The target is Mini-ribonuclease 3 from Bacillota.

Target sequence: MRTYSPITLAFVGDAVYELLVRQYIAQHMNAPANKLHLKAVERVCCTFQSQAFARIEPVLTQEEADVFRRGRNSSTQRVPKHAKPVEYRRATGVEALFGYLYLKGDNQRIEELFARMMEDEGKTDSDSAQEKDNAQSHE

Starting nanobody, numbered sequentially along the chain: EVQLVESGGGLVQPGGSLTLSCAASGFVVSVSVMAWYRQAPGKKRELVAFIRSGGNTNYMDSVKGRFTISRDNAKNSVYLQMNSLRAEDTAVYYCAAERLLVPALSWGQGTLVTVSS

A model of the two together, with the target as the first chain:
Amino acid sequence: MRTYSPITLAFVGDAVYELLVRQYIAQHMNAPANKLHLKAVERVCCTFQSQAFARIEPVLTQEEADVFRRGRNSSTQRVPKHAKPVEYRRATGVEALFGYLYLKGDNQRIEELFARMMEDEGKTDSDSAQEKDNAQSHE
Amino acid sequence: EVQLVESGGGLVQPGGSLTLSCAASGFVVSVSVMAWYRQAPGKKRELVAFIRSGGNTNYMDSVKGRFTISRDNAKNSVYLQMNSLRAEDTAVYYCAAERLLVPALSWGQGTLVTVSS
């Protein structure tokens, strides 16, 4: 197995996670570009990634948890002004994890973990129902 | 090791019903766009119905009101309920998936539906 630094894993994983989110949003709804952008921003922000991580943490292997921890602990940059430090570091850990899985070629595991991160348990049915009605009219 | 396995095809009389099933393995149905295509002898493969990861569905005009696509995320499976079948519905039906990070569609082997008197 090739060994990558936690910084390199997060560097790759930032792009992988962004692509996963953008592709998922495009597949999830058929809507104007500005609505797609708003939905993507919600899911790539540190707060969302940190909260969604709680849904995957219990099912990580020891190896995956170690990669996450190394990524989380590797942040040496100042936290952006509007971000909470804990959330920013956890987001970096998530990115390192997805970078690791991508570079390892484990697409099935990426799909499993990402699906758990995107579960609607954090949303009410009313929010989902409103979006469904609007999305249906576009086709 | 991605697999899509269709089942439920067979011979049925006009006006009859069939339920097709597609069992998926090696990927996650709940974050994919799942679709049914069909190919009649001598014709191009055509999209019949799809279901987006968010649950929205779409159908070709000729099957609207007769066919229903549905999904069971817990079983990682997709279904096509076909009612009021017609001779022109005779085709090999294929399950297909548009997966995350995979630029090409993933396909099953197909299940034959024959609608004949």

All structures and binding effects here are computed rather than measured, and they may be mistaken.

## Trial 1: S53F and N56K

With S53F and N56K in CDR2, the nanobody ranks lower than the starting design, which remains the running best. Before the change, S53 only grazes the target's Y24, Q27 and H28, and N56 has no stable partner. The variant cannot be placed reliably on the target, so neither the aromatic ring nor the added charge can be singled out as the cause.

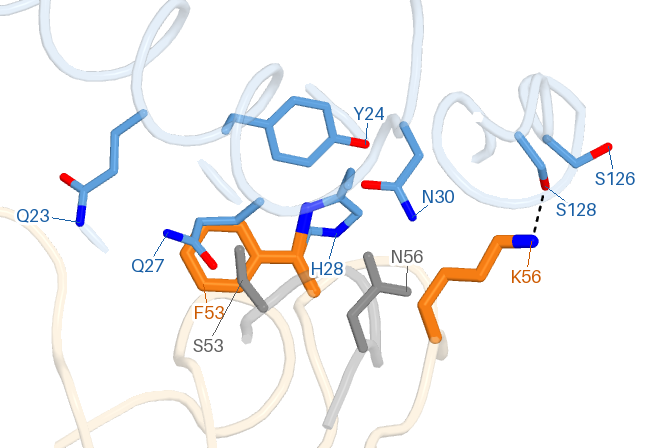
S53F and N56K near target Y24, Q27, H28 and N30, with old side chains in gray, new ones in orange and target residues in blue. In every panel, a dashed line is a polar contact in that particular model; the description keeps to bonds found in a majority of the models.

## Trial 2: R52K and E98K

Pairing R52K in CDR2 with E98K in CDR3 gives a predicted gain over the starting design. R52 lies against the target's Q27 and hydrogen bonds to the backbone of A26. K52 lies against both Q27 and H28, and it hydrogen bonds to the adjoining target loop at N30 and the backbone of M29.

More of CDR2 engages as well. S53 gains a hydrogen bond to the backbone of target Q27, G54 forms a backbone-to-backbone bond with H28, and N56 settles against N30. Binder position 98 makes only glancing contact before and after. The contacts suggest that the slimmer lysine at 52 lets CDR2 fit more closely, but the charge reversal at 98 may also contribute. Both substitutions are carried forward.

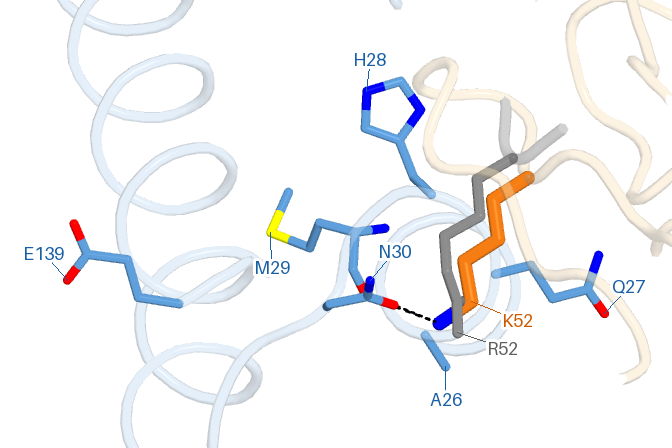
R52K beside target A26, Q27, H28, M29 and N30.

## Trial 3: V102Y

V102Y in CDR3 ranks far lower than the running best. The valine merely brushes the target's N107, yet the tyrosine variant has no dependable binding geometry. So light a contact does not explain the loss. One possibility is that valine helps shape the loop that presents the binder's L100 and L101 to the target.

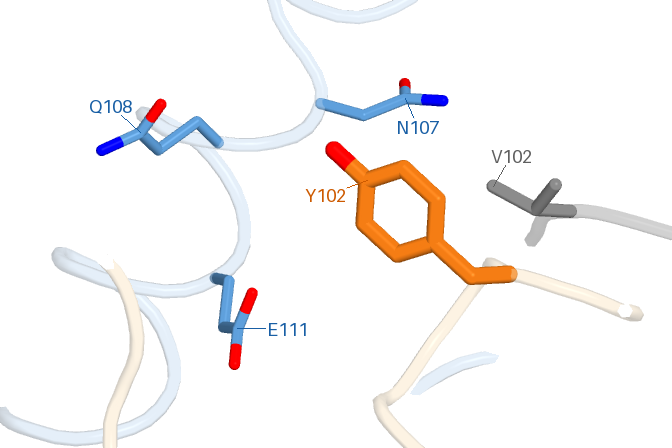
V102Y with target N107, Q108 and E111.

## Trial 4: V28T

The CDR1 substitution V28T brings a large predicted loss. V28 rests against the target's E111 and E112, and its backbone hydrogen bonds to E111. With threonine, the nanobody's placement becomes uncertain. The two side chains are nearly the same size, with a hydroxyl replacing a methyl, so the position probably favors a nonpolar surface, perhaps to cover the carbon stems of the glutamates.

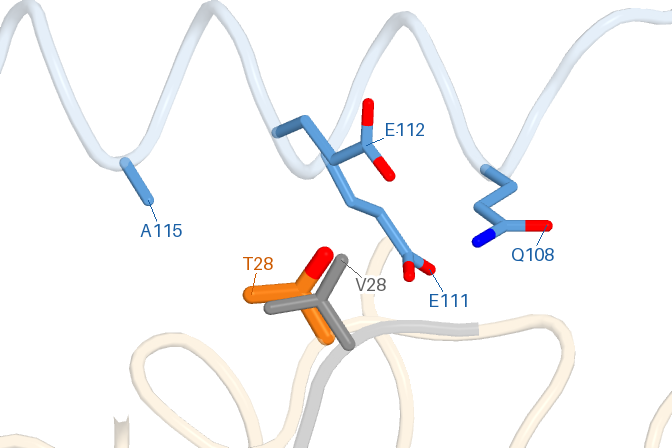
V28T alongside target Q108, E111, E112 and A115.

## Trial 5: F27Q and L101W

With F27Q in CDR1 and L101W in CDR3, predicted affinity is much lower than for the running best. L101 sits on a hydrophobic patch formed by target L19, L20 and I110, with a backbone hydrogen bond to Q23, while binder F27 only skims Q108 and E111. No reliable complex emerges for the variant. Tryptophan may be too bulky for the patch, or losing the phenylalanine may unsettle CDR1, and this trial cannot separate the two.

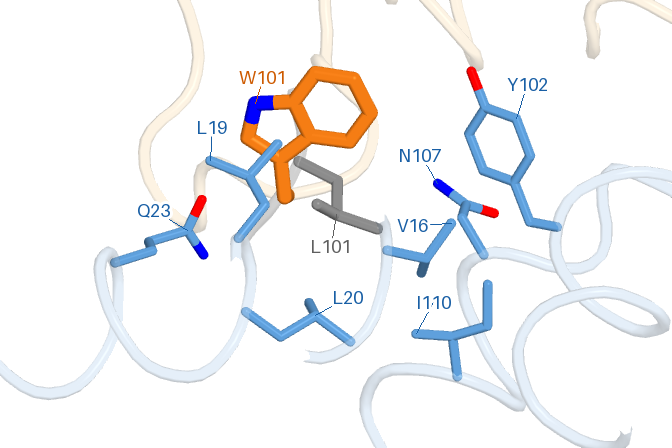
L101W among target residues including L19, L20, Q23 and I110.

## Trial 6: V33Y

V33Y in CDR1 scores below the running best. Tyrosine keeps the valine's contact with target Q27 and adds a backbone hydrogen bond to it, while binder S53 comes to rest on Y24. However, S53 loses its hydrogen bond to target H28, G54 loses its backbone-to-backbone bond with the same residue, and N56 leaves N30. The larger side chain appears to shift CDR2, costing more than the new contacts return.

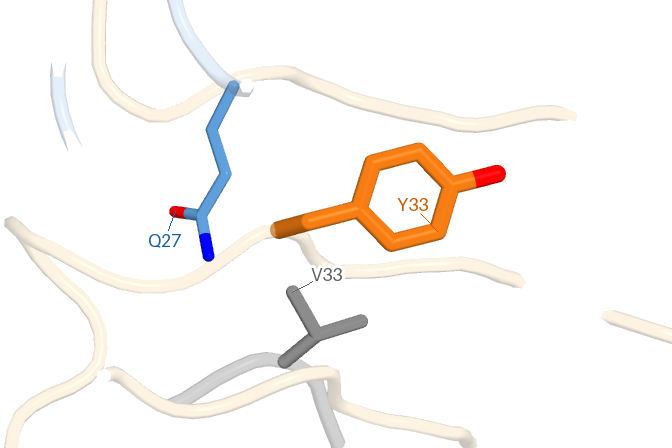
V33Y next to target Q27.

## Trial 7: K98T and V102Y

Together, K98T and V102Y in CDR3 rank far lower than the running best. Both original residues sit at the edge of the interface, K98 near target Q23 and Q27 and V102 near N107, and the variant's contacts cannot be modelled with confidence. V102Y alone already gives a large predicted loss, so this shows only that threonine at 98 does not rescue it.

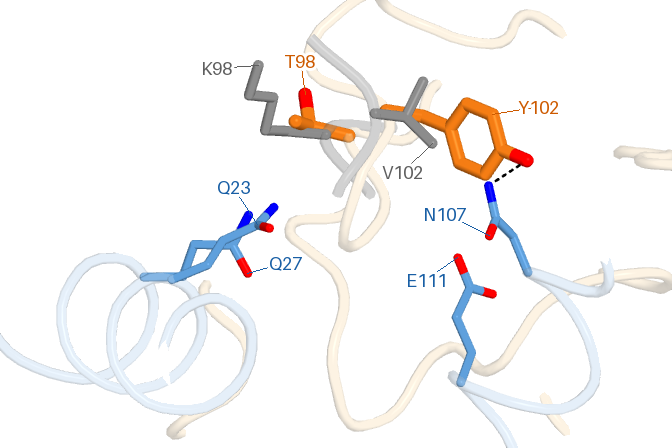
K98T and V102Y with target Q23, Q27, N107 and E111.

## Trial 8: G54E and V102A

Combining G54E in CDR2 with V102A in CDR3 produces a large predicted loss. In the running best, G54 hydrogen bonds through its backbone to target H28, and V102 lightly meets N107. The variant finds no convincing position on the target. Glycine allows close approaches and backbone angles that glutamate may not, while alanine could remove support from CDR3. Either substitution, or both, could be responsible.

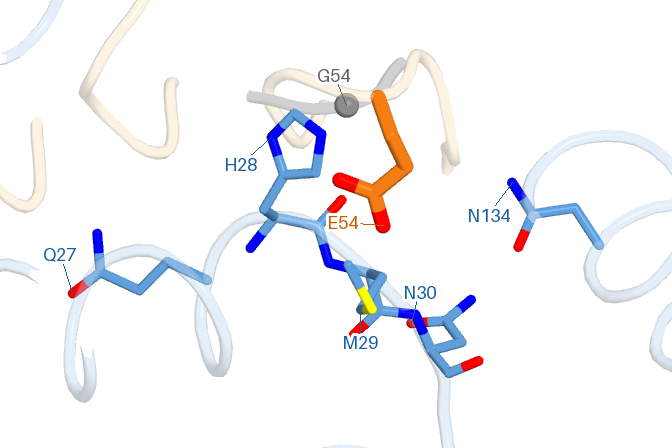
G54E, overlaid on the earlier design's pose, near target Q27, H28, M29 and N30.

## Trial 9: K52D

K52D lowers predicted affinity relative to the running best. Aspartate still touches target Q27, but it gives up the lysine's contact with H28 and its hydrogen bonds to N30 and the M29 backbone. Binder G54 also loses its backbone-to-backbone bond with H28, and R99 its backbone bond to Q23. Lysine and arginine can both reach out and donate hydrogen bonds to backbone carbonyls. A short, negatively charged side chain cannot, which likely accounts for the result.

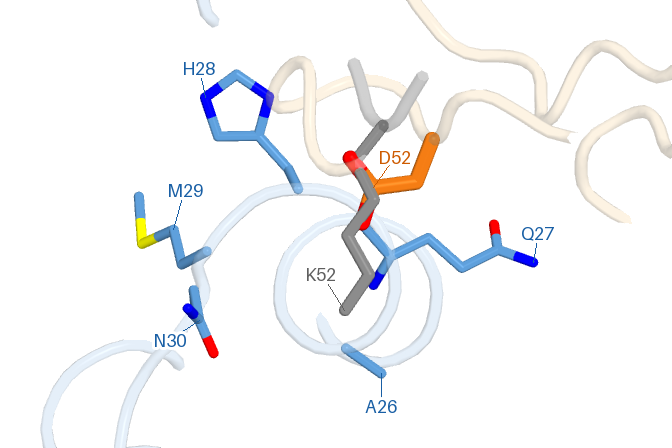
K52D facing the target stretch from A26 to N30.

## Trial 10: S53H and V102T

A variant carrying S53H in CDR2 and V102T in CDR3 scores far below the running best. S53 hydrogen bonds to target H28 and the backbone of Q27, whereas V102 has little contact with N107. The modelled complex is too uncertain to show what replaces these interactions. Histidine may crowd a site suited to serine, but every variant that replaces V102 shows a large predicted loss, so threonine is also a suspect.

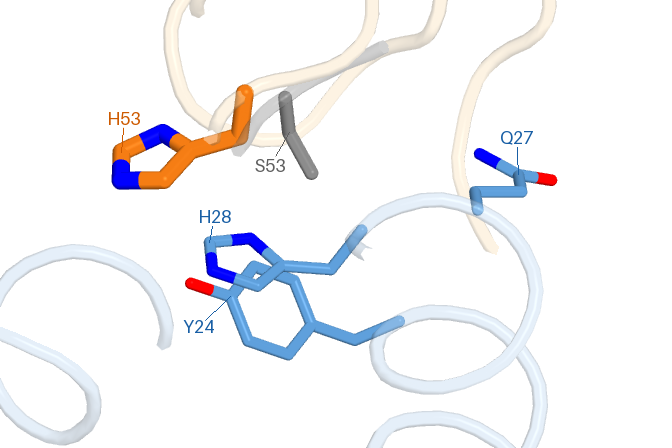
S53H, superimposed on the earlier design's pose, with target Y24, Q27 and H28.

## Trial 11: N56P

N56P in CDR2 ranks higher than the running best and is carried forward. Proline leans on target N30 just as asparagine does, so the contacts do not explain the gain. Its ring restricts the backbone, which may hold CDR2 in a shape suited to the target loop.

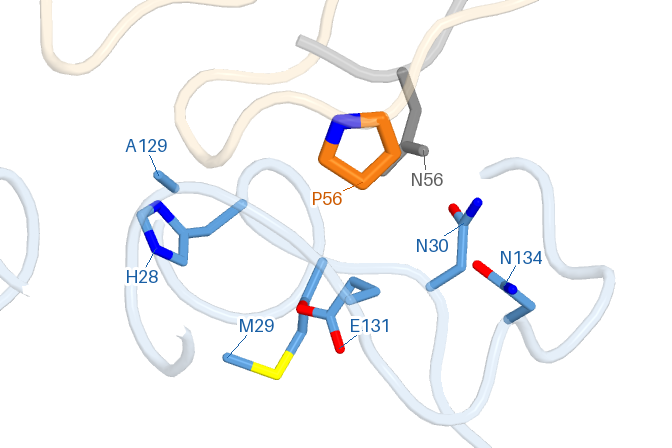
N56P near target H28, M29 and N30.

## Trial 12: V29F

With V29F in CDR1, predicted affinity is higher, and the substitution joins the running best. Neither valine nor phenylalanine makes a lasting contact with the target. The differences appear in CDR2, where K52 and P56 both now press against target M29. The effect is presumably indirect, perhaps through packing within the nanobody that adjusts how its loops sit.

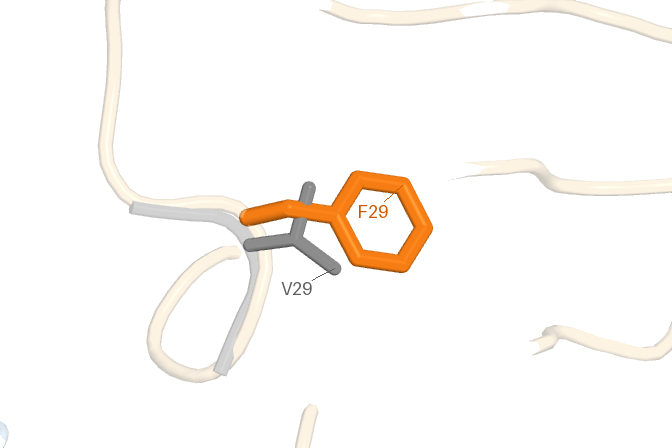
V29F in the nanobody, with no target residue close enough to be drawn.

## Trial 13: S30D

S30D in CDR1 gives a predicted loss against the running best. Serine just reaches target A115, while aspartate has no consistent partner. That small difference is not much of an explanation, though an added negative charge could be unfavorable near the target helix carrying E111 and E112.

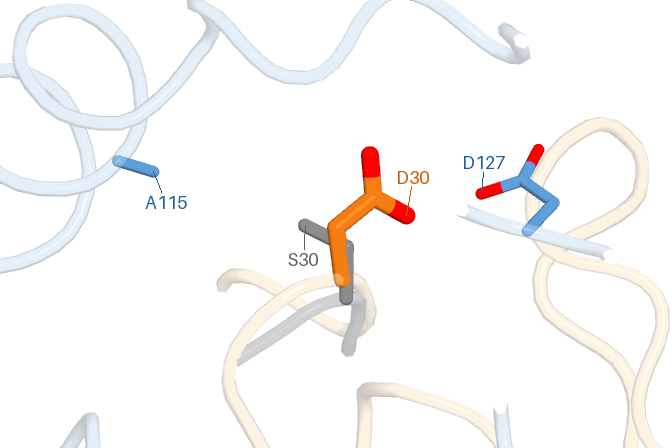
S30D with target A115 and D127.

## Trial 14: P56S

P56S ranks lower than the running best, so proline stays. Proline contacts both M29 and N30 of the target, and serine keeps only N30. Proline also outranks asparagine here, which supports the inference that a rigid, nonpolar ring suits this position better than a small polar side chain.

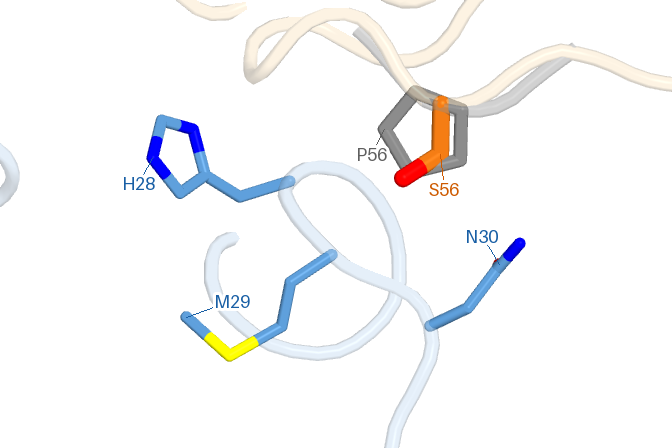
P56S beside target H28, M29 and N30.

## Trial 15: L101F

L101F in CDR3 scores below the running best. Phenylalanine keeps the leucine's contacts with target L19 and L20 and its backbone bond to Q23, but trades I110 for V16, Y102 and N107. Binder V28 also picks up A115. Meanwhile, binder L100 loses both its contact with L20 and its backbone hydrogen bond to N107. The ring seems to reach further at the expense of its neighbor. A size limit would also fit the L101W result, although that variant carries a second substitution.

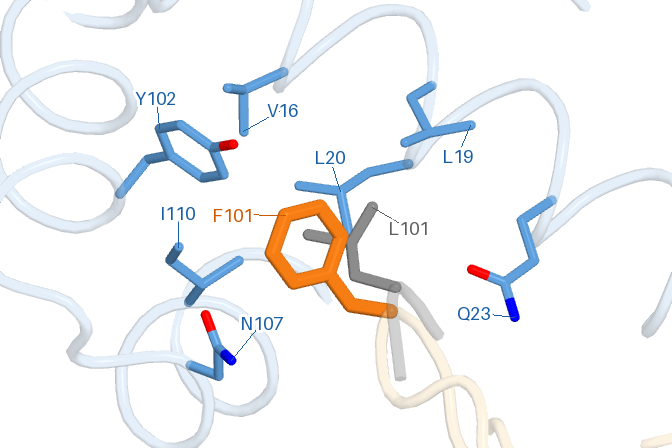
L101F among target V16, L19, L20, Q23, Y102, N107 and I110.

## The final design and what the target favors

The best design overall carries V29F, R52K, N56P and E98K. It ranks far higher than the starting design, and its interface is predicted with confidence.

Final sequence: EVQLVESGGGLVQPGGSLTLSCAASGFVFSVSVMAWYRQAPGKKRELVAFIKSGGPTNYMDSVKGRFTISRDNAKNSVYLQMNSLRAEDTAVYYCAAKRLLVPALSWGQGTLVTVSS

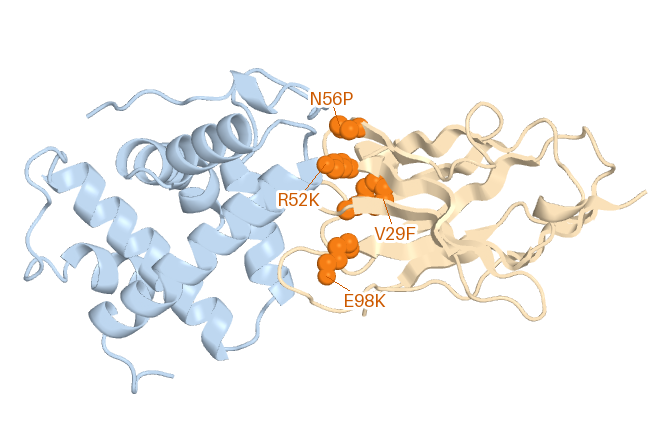
The whole final complex, with the target in pale blue, the nanobody in pale orange and side chains that differ from the start as orange spheres.

The predictions favor a binder that covers the target's helices with moderately sized aliphatic side chains. In CDR3, L100 lies on target L20, Q23, Y24 and F114, and L101 on L19, L20 and I110. The loop's backbone hydrogen bonds to Q23 and N107, and R99 supplies a positive charge for a salt bridge with target E111. In CDR1, V28 covers target E111 and E112, V31 meets Y24 and A115, and V33 meets Q27. The case for binder V31, R99 and L100 rests on contacts alone, since no trial varies them.

At the target's A26 to N30 stretch, the predictions favor a closely fitted CDR2. That means a long hydrogen bond donor such as lysine at 52, small residues such as S53 and G54 to bond with Q27 and H28, and proline at 56 against M29 and N30. Binder F29 and V102 are worth keeping despite little or no direct contact, while the separate value of K98 is unresolved.

The predictions disfavor aromatic replacements at binder positions 33, 101 and 102, threonine at 28, and aspartate at 30 or 52. Larger residues at 53 and 54 also rank lower, though only tested in paired substitutions. Added contacts tend not to pay when they cost existing hydrogen bonds in CDR2 or CDR3.